# Recognition of a DUF2624 family protein by a helical minibinder

The target was a DUF2624 family protein from Planococcaceae: MDYTRLLLEMKKRSDEEMLKMSRAYGLDFTVEEIRQLRPLLDEISMHWILTGVPESFISKVERVLGQKRTNQLLDDYLNMRK

The starting design was a minibinder of 67 residues: SEENKEIVEEMLEFLDYAMQSKNPKIREAAKKMKEYVEENGPEDPDVMELLYFKFFLFILYIIIYSN

The predicted pose of the binder on its target:
């Protein structure tokens, strides 16, 4: 199962829609962060859940978000049960 | 819509797959997301926008905790 349709639909969300949702969740994503993260969806392999995510891909995400922002997102995600 | 139902089914299949992860943080996150998806089905477009955003955050979570 490659989940290509799900990933495609996630990419169809506009920058403005994602920014709006980010603000509603208090995450403060910038439009630049959203624009840099969306193309990375093309690189995702769902098999990584079992095999581990490549370090090169993790580095790309950390370059966009930084370690500090990444930790903030994780804390906010865990606290947003809805 | 029928397309939204298909997307939610793909979300649920992926979440079931993620619940088999050897990483307990990924399993717990997948369980929470699955409960949310099951409670908030595909009928409301505003809910669908929220599901896409929350699933995007879940993907980032997996990436970060895969190591």
């Amino acid at each position: 199962m490659d989940y290509t349709r799900l990933l495609l639909e996630m990419k169809k969300r506009s920058d403005e829609e994602m920014l709006k949702m980010s603000r509603a969740y208090g995450l403060d994503f910038t439009v630049e962060e959203i624009r840099q993260l969306r193309p990375l969806l093309d690189e995702i392999s769902m098999h990584w859940i079992l095999t581990g995510v490549p370090e090169s891909f993790i580095s790309k995400v950390e370059r966009v978000l930084g370690q500090k922002r990444t930790n903030q997102l994780l804390d906010d995600y865990l606290n947003m049960r809805k | 819509s029928e397309e939204n139902k298909e997307i939610v089914e793909e979300m649920l299949e992926f979440l079931d797959y993620a619940m088999q992860s050897k990483n307990p943080k990924i399993r717990e996150a997948a369980k929470k997301m699955k409960e949310y998806v099951e409670e908030n089905g595909p009928e409301d477009p505003d809910v669908m926008e929220l599901l896409y955003f929350k699933f995007f955050l879940f993907i980032l979570y997996i990436i970060i905790y895969s190591n």

The site on the target was mostly helical and rich in nonpolar side chains. Helix 1 of the binder ran past target residues Y3, L6, M46 and I49, while helix 2 approached the target's Y77 and K82. Helix 3 made the most extensive contact, reaching from the target's M10, R13 and M21, past L37, to F57, I58 and L74.

All structures and changes in binding described here came from computation, not measurement. Each mutant carried one or more swaps, made in the best design so far and judged against it.

## The C-terminal loop and the faces of helices 1 and 3

S66N made predicted binding no different. In the binder's C-terminal loop, serine had rested against the target's V53, whereas asparagine formed a hydrogen bond to the backbone of the target's W48. Elsewhere, binder E10 gained a salt bridge with target R5. The new polar contacts brought no evident net benefit, and the starting design was retained.

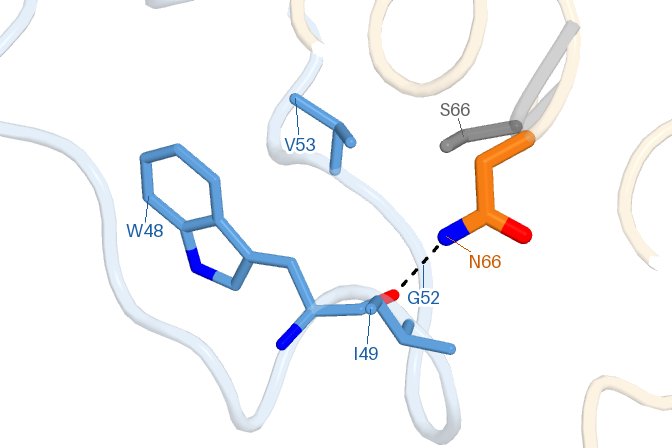
S66N beside target residues W48, I49, G52 and V53, with the old side chain in gray, the new one in orange and the target's residues in blue. In every panel, a dashed line is a polar contact in that particular model; the text counts only contacts that most of the models share.

F14Q amounted to a downgrade in modelled binding. The phenylalanine on helix 1 had sat among the target's Y3, M46 and I49, and the mutant could not be placed on the target with confidence. A polar amide was probably a poor substitute for an aromatic ring in such greasy surroundings. F14 stayed.

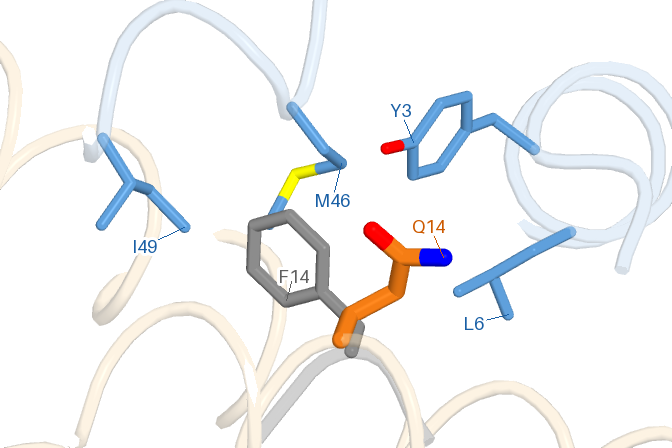
F14Q with target residues Y3, L6, M46 and I49.

When E49W/Y52Q/F56V was introduced, predicted binding was weakened. On helix 3, E49 had formed a salt bridge with the target's R13, though near the like charge of its E17. Binder Y52 had lain against target E9, M10 and R13, and binder F56 against target M10, M18, L37 and L41. No reliable arrangement emerged for the mutant, which was dropped. Losing the charge pair or either ring could have been responsible.

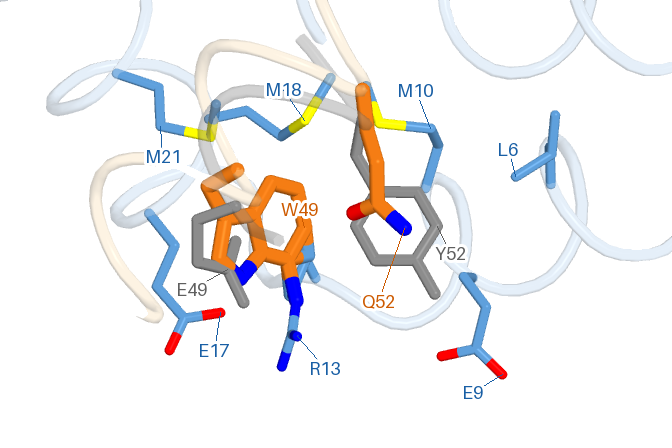
E49W and Y52Q near target residues E9, M10, R13 and E17.

I63V likely favored complex formation, according to the prediction. Valine, one carbon smaller, touched the same target residues from helix 3 as isoleucine had: F57, I58 and V61. Meanwhile binder I59 gained contact with target I44, and binder F56 lost contact with target L41. The smaller side chain may have let the helix settle differently, although the local contacts offered no clear explanation. The mutant became the best design so far.

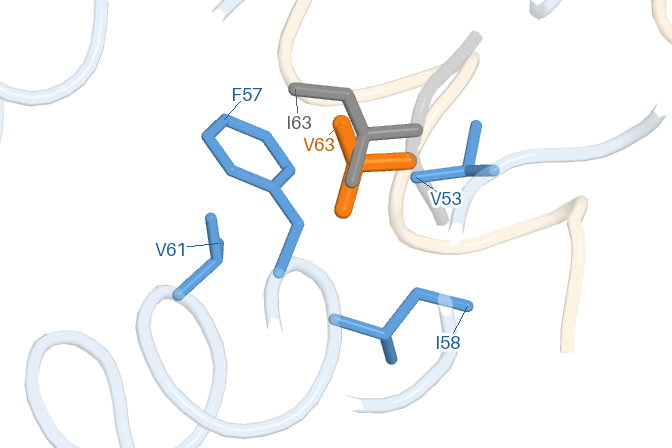
I63V among target residues V53, F57, I58 and V61.

E10D made no appreciable difference to computed binding. On helix 1, glutamate had touched the target's Y3, R5 and L6 and formed a hydrogen bond to the L6 backbone. The shorter aspartate still touched L6 but exchanged that bond for a salt bridge with R5. Binder Y52 and F56 also picked up contacts with target M10 and L41, respectively. Gains and losses appeared to cancel, and E10 was kept.

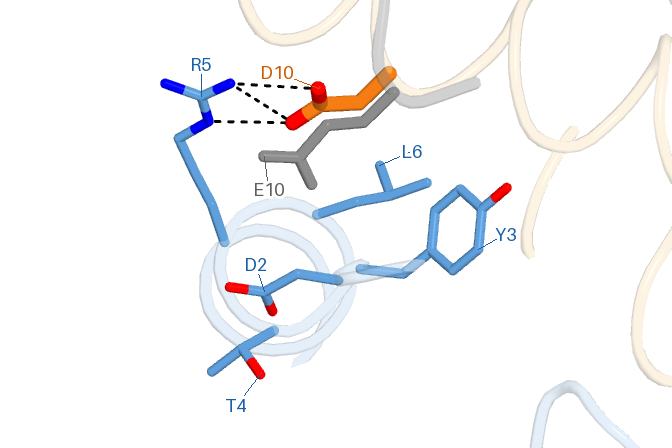
E10D beside the target segment from D2 to L6.

## Helix 3 and its flanking positions

Y61I was a large upgrade to predicted binding. Tyrosine had leaned only on the target's Y77, while isoleucine engaged L73 and L74 as well. A compact, branched side chain seems to have suited this leucine-rich stretch better than a long ring ending in a hydroxyl.

The changes spread beyond the swapped residue. Binder K25 and E28 on helix 2 met target L74 and L78, and binder E10 reached target M1. In exchange, binder F53 and L57 left target Y25, and binder I64 left target L74. The swap was carried forward alongside I63V.

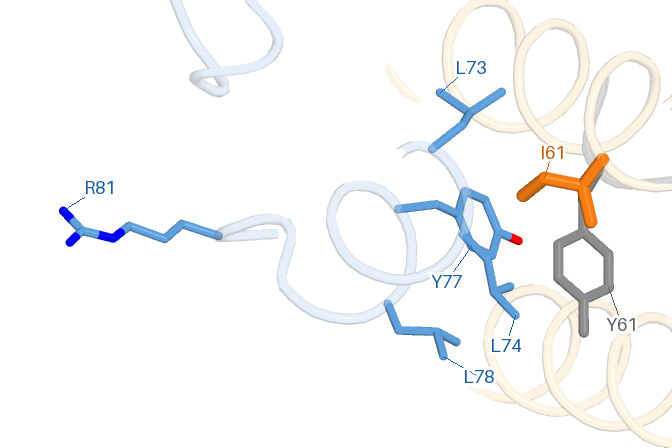
Y61I with target residues L73, L74, Y77, L78 and R81.

When E6Q/K25Y/F56Y was introduced into the best design so far, modelled binding was greatly weakened. Binder E6 had formed a salt bridge with target R5, binder K25 had touched target L74, and binder F56 had occupied a pocket lined by the target's M10, M18, L37 and L41. The mutant's position on the target was uncertain, and it was set aside. Burying a hydroxyl among methionines and leucines was one plausible cost, but it could not be separated from the other swaps.

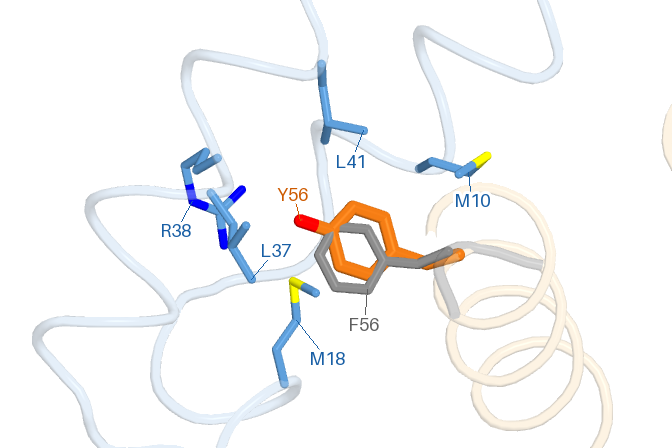
F56Y among target residues M10, M18, L37, R38 and L41.

Y52M/F53D/L57Y was predicted to disfavor complex formation strongly. Binder Y52 had covered target E9 and R13. Binder F53 had nestled among target M18, M21, S22, L27 and M80, and binder L57 among target L27, F29, Y77 and M80. With no trustworthy model of the new complex, the cause remained open, though stripping water from an aspartate in so nonpolar a site would be expected to be costly. None of these swaps was kept.

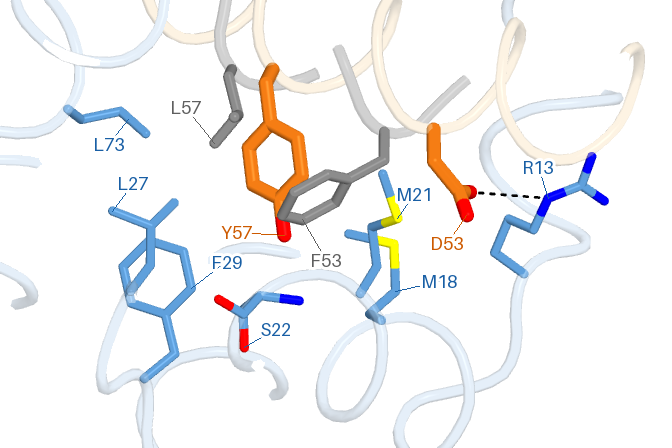
F53D and L57Y with target residues M18, M21, S22, L27, F29 and L73.

L50F/K54L/F55W made predicted binding much weaker. At binder position 50, phenylalanine kept the target's M21 and Y25 but lost K82. Leucine at 54 kept the target's M80 and added Y77, while tryptophan at 55 kept the target's L6 and M10 but lost M46. Binder Y17 gained target L50, whereas binder V63 and I64 lost target V53 and L73. The bulkier rings may have disturbed the seating of helix 3, but no single swap could be blamed. The mutant was discarded.

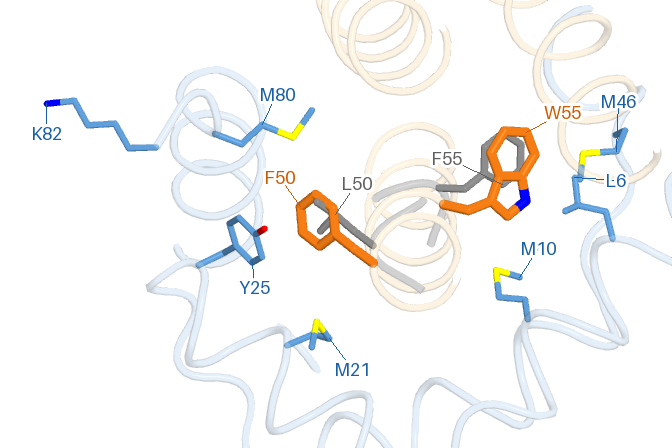
L50F and F55W near target residues L6, M10, M21, Y25, M46 and K82.

I26M represented a large downgrade in computed binding and was not adopted. Neither side chain at this helix 2 position made lasting contact with the target. Even so, binder E10, K25 and E28 lost their contacts with target M1, L74 and L78. New hydrogen bonds joined binder K32 to the backbone of target L78 and binder K54 to target Y25, which binder F53 also touched. The effect was presumably indirect, perhaps arising from how the binder's own helices fitted together.

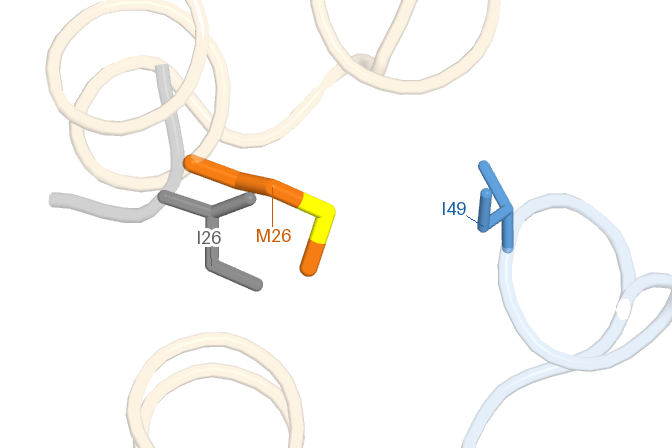
I26M shown with target residue I49.

With Y52I in place, predicted binding to the target was sharply weakened. Tyrosine had lain along the target's E9 and R13, whereas isoleucine touched M10 and R13. Binder E10, K25 and E28 again parted from target M1, L74 and L78, although E10 gained contact and a backbone hydrogen bond with target R5, and binder Y17 met target L50. A broad ring probably covered the long charged side chains of the target better than a short branched group could. Y52 remained.

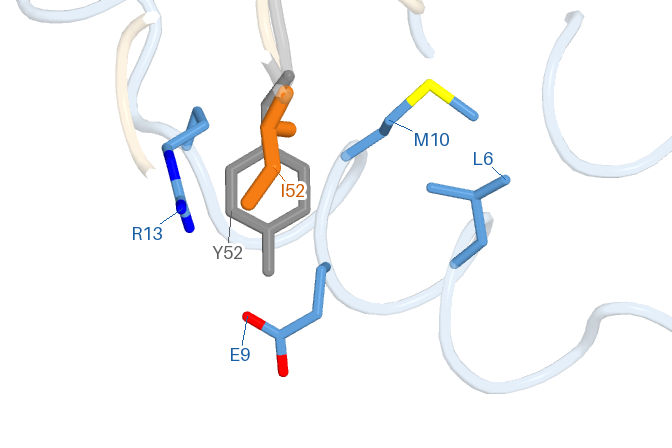
Y52I beside target residues L6, E9, M10 and R13.

I7W/K32L/K54V likely disfavored complex formation, and by a wide predicted margin. Binder I7 had contacted target R5 and E9, binder K32 had lain on target Y77 and L78, and binder K54 had touched target M80. The mutant had no dependable placement, so its contacts could not be read. Since every helix had been altered at once, the loss could not be traced to one position, and the swaps were dropped.

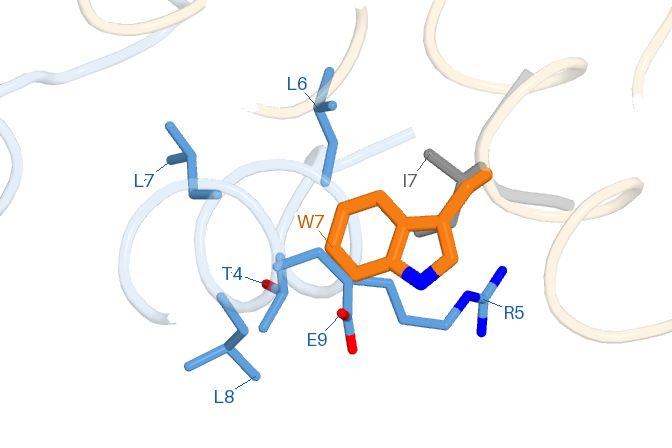
I7W, with the mutant laid onto the earlier design's pose, beside target residues T4 to E9.

## Around the C-termini of both chains

N67I made modelled binding weaker. The binder's terminal asparagine had only grazed the target's I58, and isoleucine made similarly faint contact with the target's I49 and G52. Binder K32 gained a hydrogen bond to the backbone of target L78. These small changes did not explain the result, and N67 was retained.

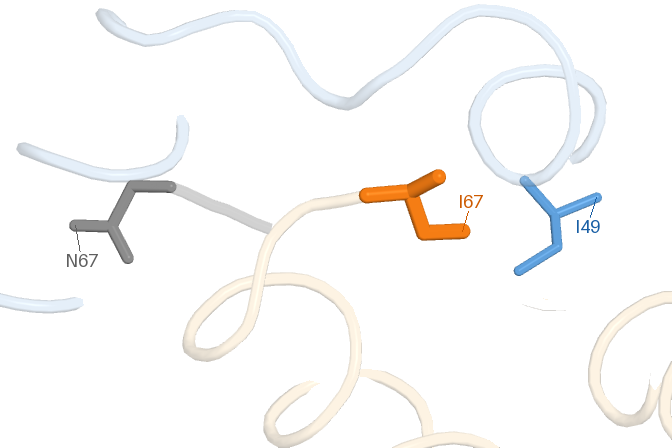
N67I near target residue I49, with the old binder laid onto the new pose.

N40Y/K54R/I59L counted as an upgrade to predicted binding. On helix 2, asparagine had made no persistent contact, but tyrosine reached the target's K82. Arginine at binder position 54 preserved the contact with target M80 and added a hydrogen bond to the backbone of target R81. Leucine at 59 stayed on the target's M10 and traded I44 for M46.

Elsewhere, binder Y17 and F53 gained target L50 and Y25, while binder L50 and L57 lost target K82 and L27. A better hold on the target's tail may have contributed, as may the repacking near its M46, but none of the swaps was tested alone. They joined the best design so far together.

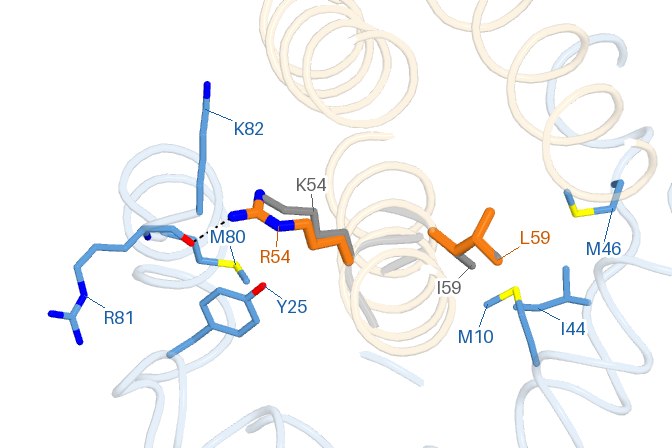
K54R and I59L with target residues M10, I44, M46, M80, R81 and K82.

## The acidic rim facing target R5 and L78

When E28D was introduced, computed binding was left essentially unchanged. Glutamate on helix 2 had rested on the target's L78, which the shorter aspartate scarcely reached, and binder R54 gained a hydrogen bond to target Y25. Either the fading contact mattered little or the new bond offset it. The swap was not carried forward.

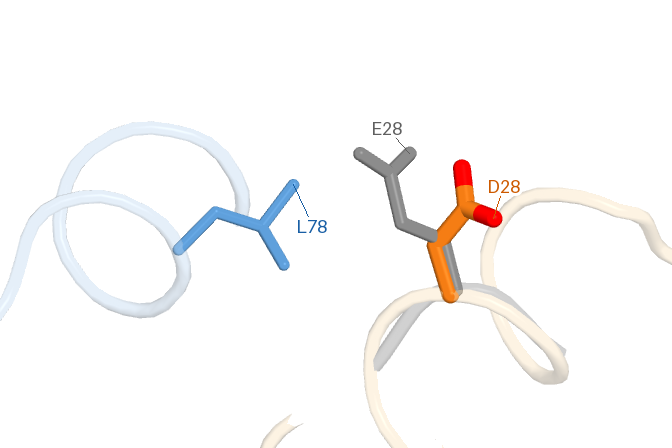
E28D beside target residue L78.

E10D, tried in this newer background, was predicted to disfavor complex formation. As before, aspartate touched the target's L6 and paired with R5, giving up Y3 and the hydrogen bond to the L6 backbone. Binder Y52 again gained target M10, but this time binder E13 lost target Y3 and binder V63 lost target V53. Those further losses may explain why a once neutral swap now carried a cost. Glutamate stayed.

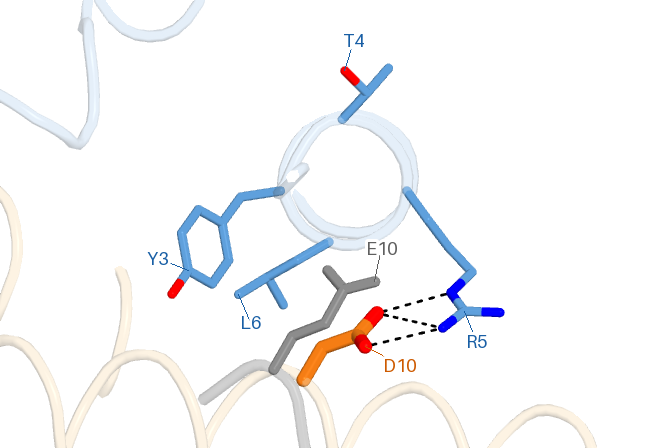
E10D with target residues Y3, T4, R5 and L6.

E6R made predicted binding neither stronger nor weaker. The glutamate's salt bridge with target R5 gave way to an arginine lying against that same positive residue, and binder E3 came near the like charge of target E9. However, binder E10 now contacted R5 and formed a salt bridge with it, which may have compensated for the charge reversal. E6 was kept.

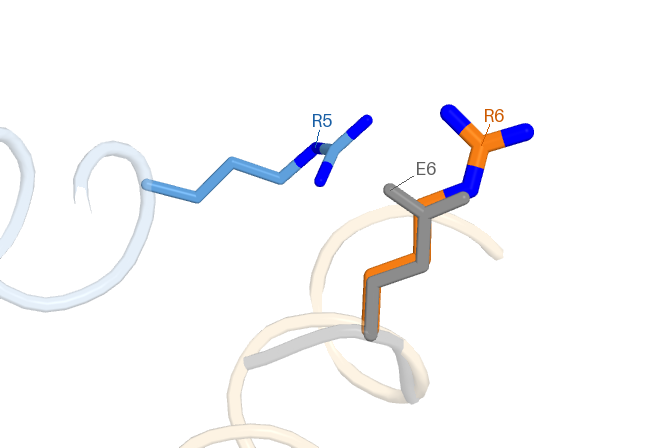
E6R beside target residue R5.

E28L was a neutral swap for modelled binding. Leucine touched the target's L78 just as glutamate had, while binder K32 lost contact with target Y77. A more hydrophobic partner for L78 apparently offered no net advantage, and the design was left as it stood.

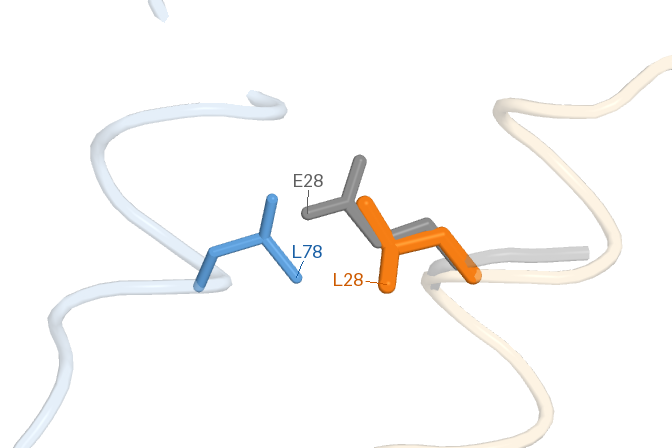
E28L beside target residue L78.

## The interface as a whole

The best design overall carried N40Y/K54R/I59L/Y61I/I63V. Its interface was modelled with confidence, and its predicted binding was far better than that of the starting design.

Its sequence was: SEENKEIVEEMLEFLDYAMQSKNPKIREAAKKMKEYVEEYGPEDPDVMELLYFRFFLFLLIIVIYSN

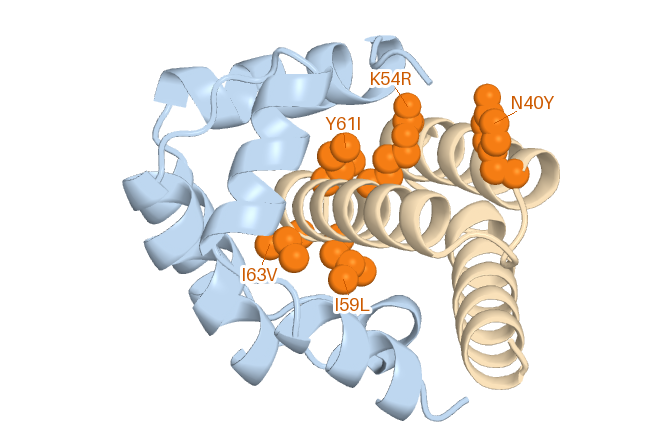
The whole final complex, with the target in pale blue, the binder in pale orange and the side chains that differ from the start as orange spheres.

The predictions favored a binder built around a closely fitted hydrophobic helix 3. Its early turns carried aromatic rings: Y52 across the target's E9 and R13, and F53, F55 and F56 among the target's methionines and leucines. Of these, only Y52 was tested alone. Farther along, smaller branched side chains were preferred, above all isoleucine at 61 against the target's L73, L74 and Y77, and also valine at 63 against its F57, I58 and V61.

On helix 1, the predictions favored phenylalanine over glutamine at 14, facing the target's Y3, M46 and I49, and in the later background a glutamate at 10, long enough to reach the target's L6 backbone. Binder Y40, R54 and L59 were favored as a set, while rim positions 6 and 28 tolerated the swaps tried.

The changes to avoid, by the same predictions, were replacing the ring at 52 with isoleucine, putting isoleucine at the binder's C-terminus, and exchanging I26 for methionine, even though that position made no steady contact with the target. Combinations that put polar or bulkier side chains in place of the phenylalanines of helix 3 were also disfavored.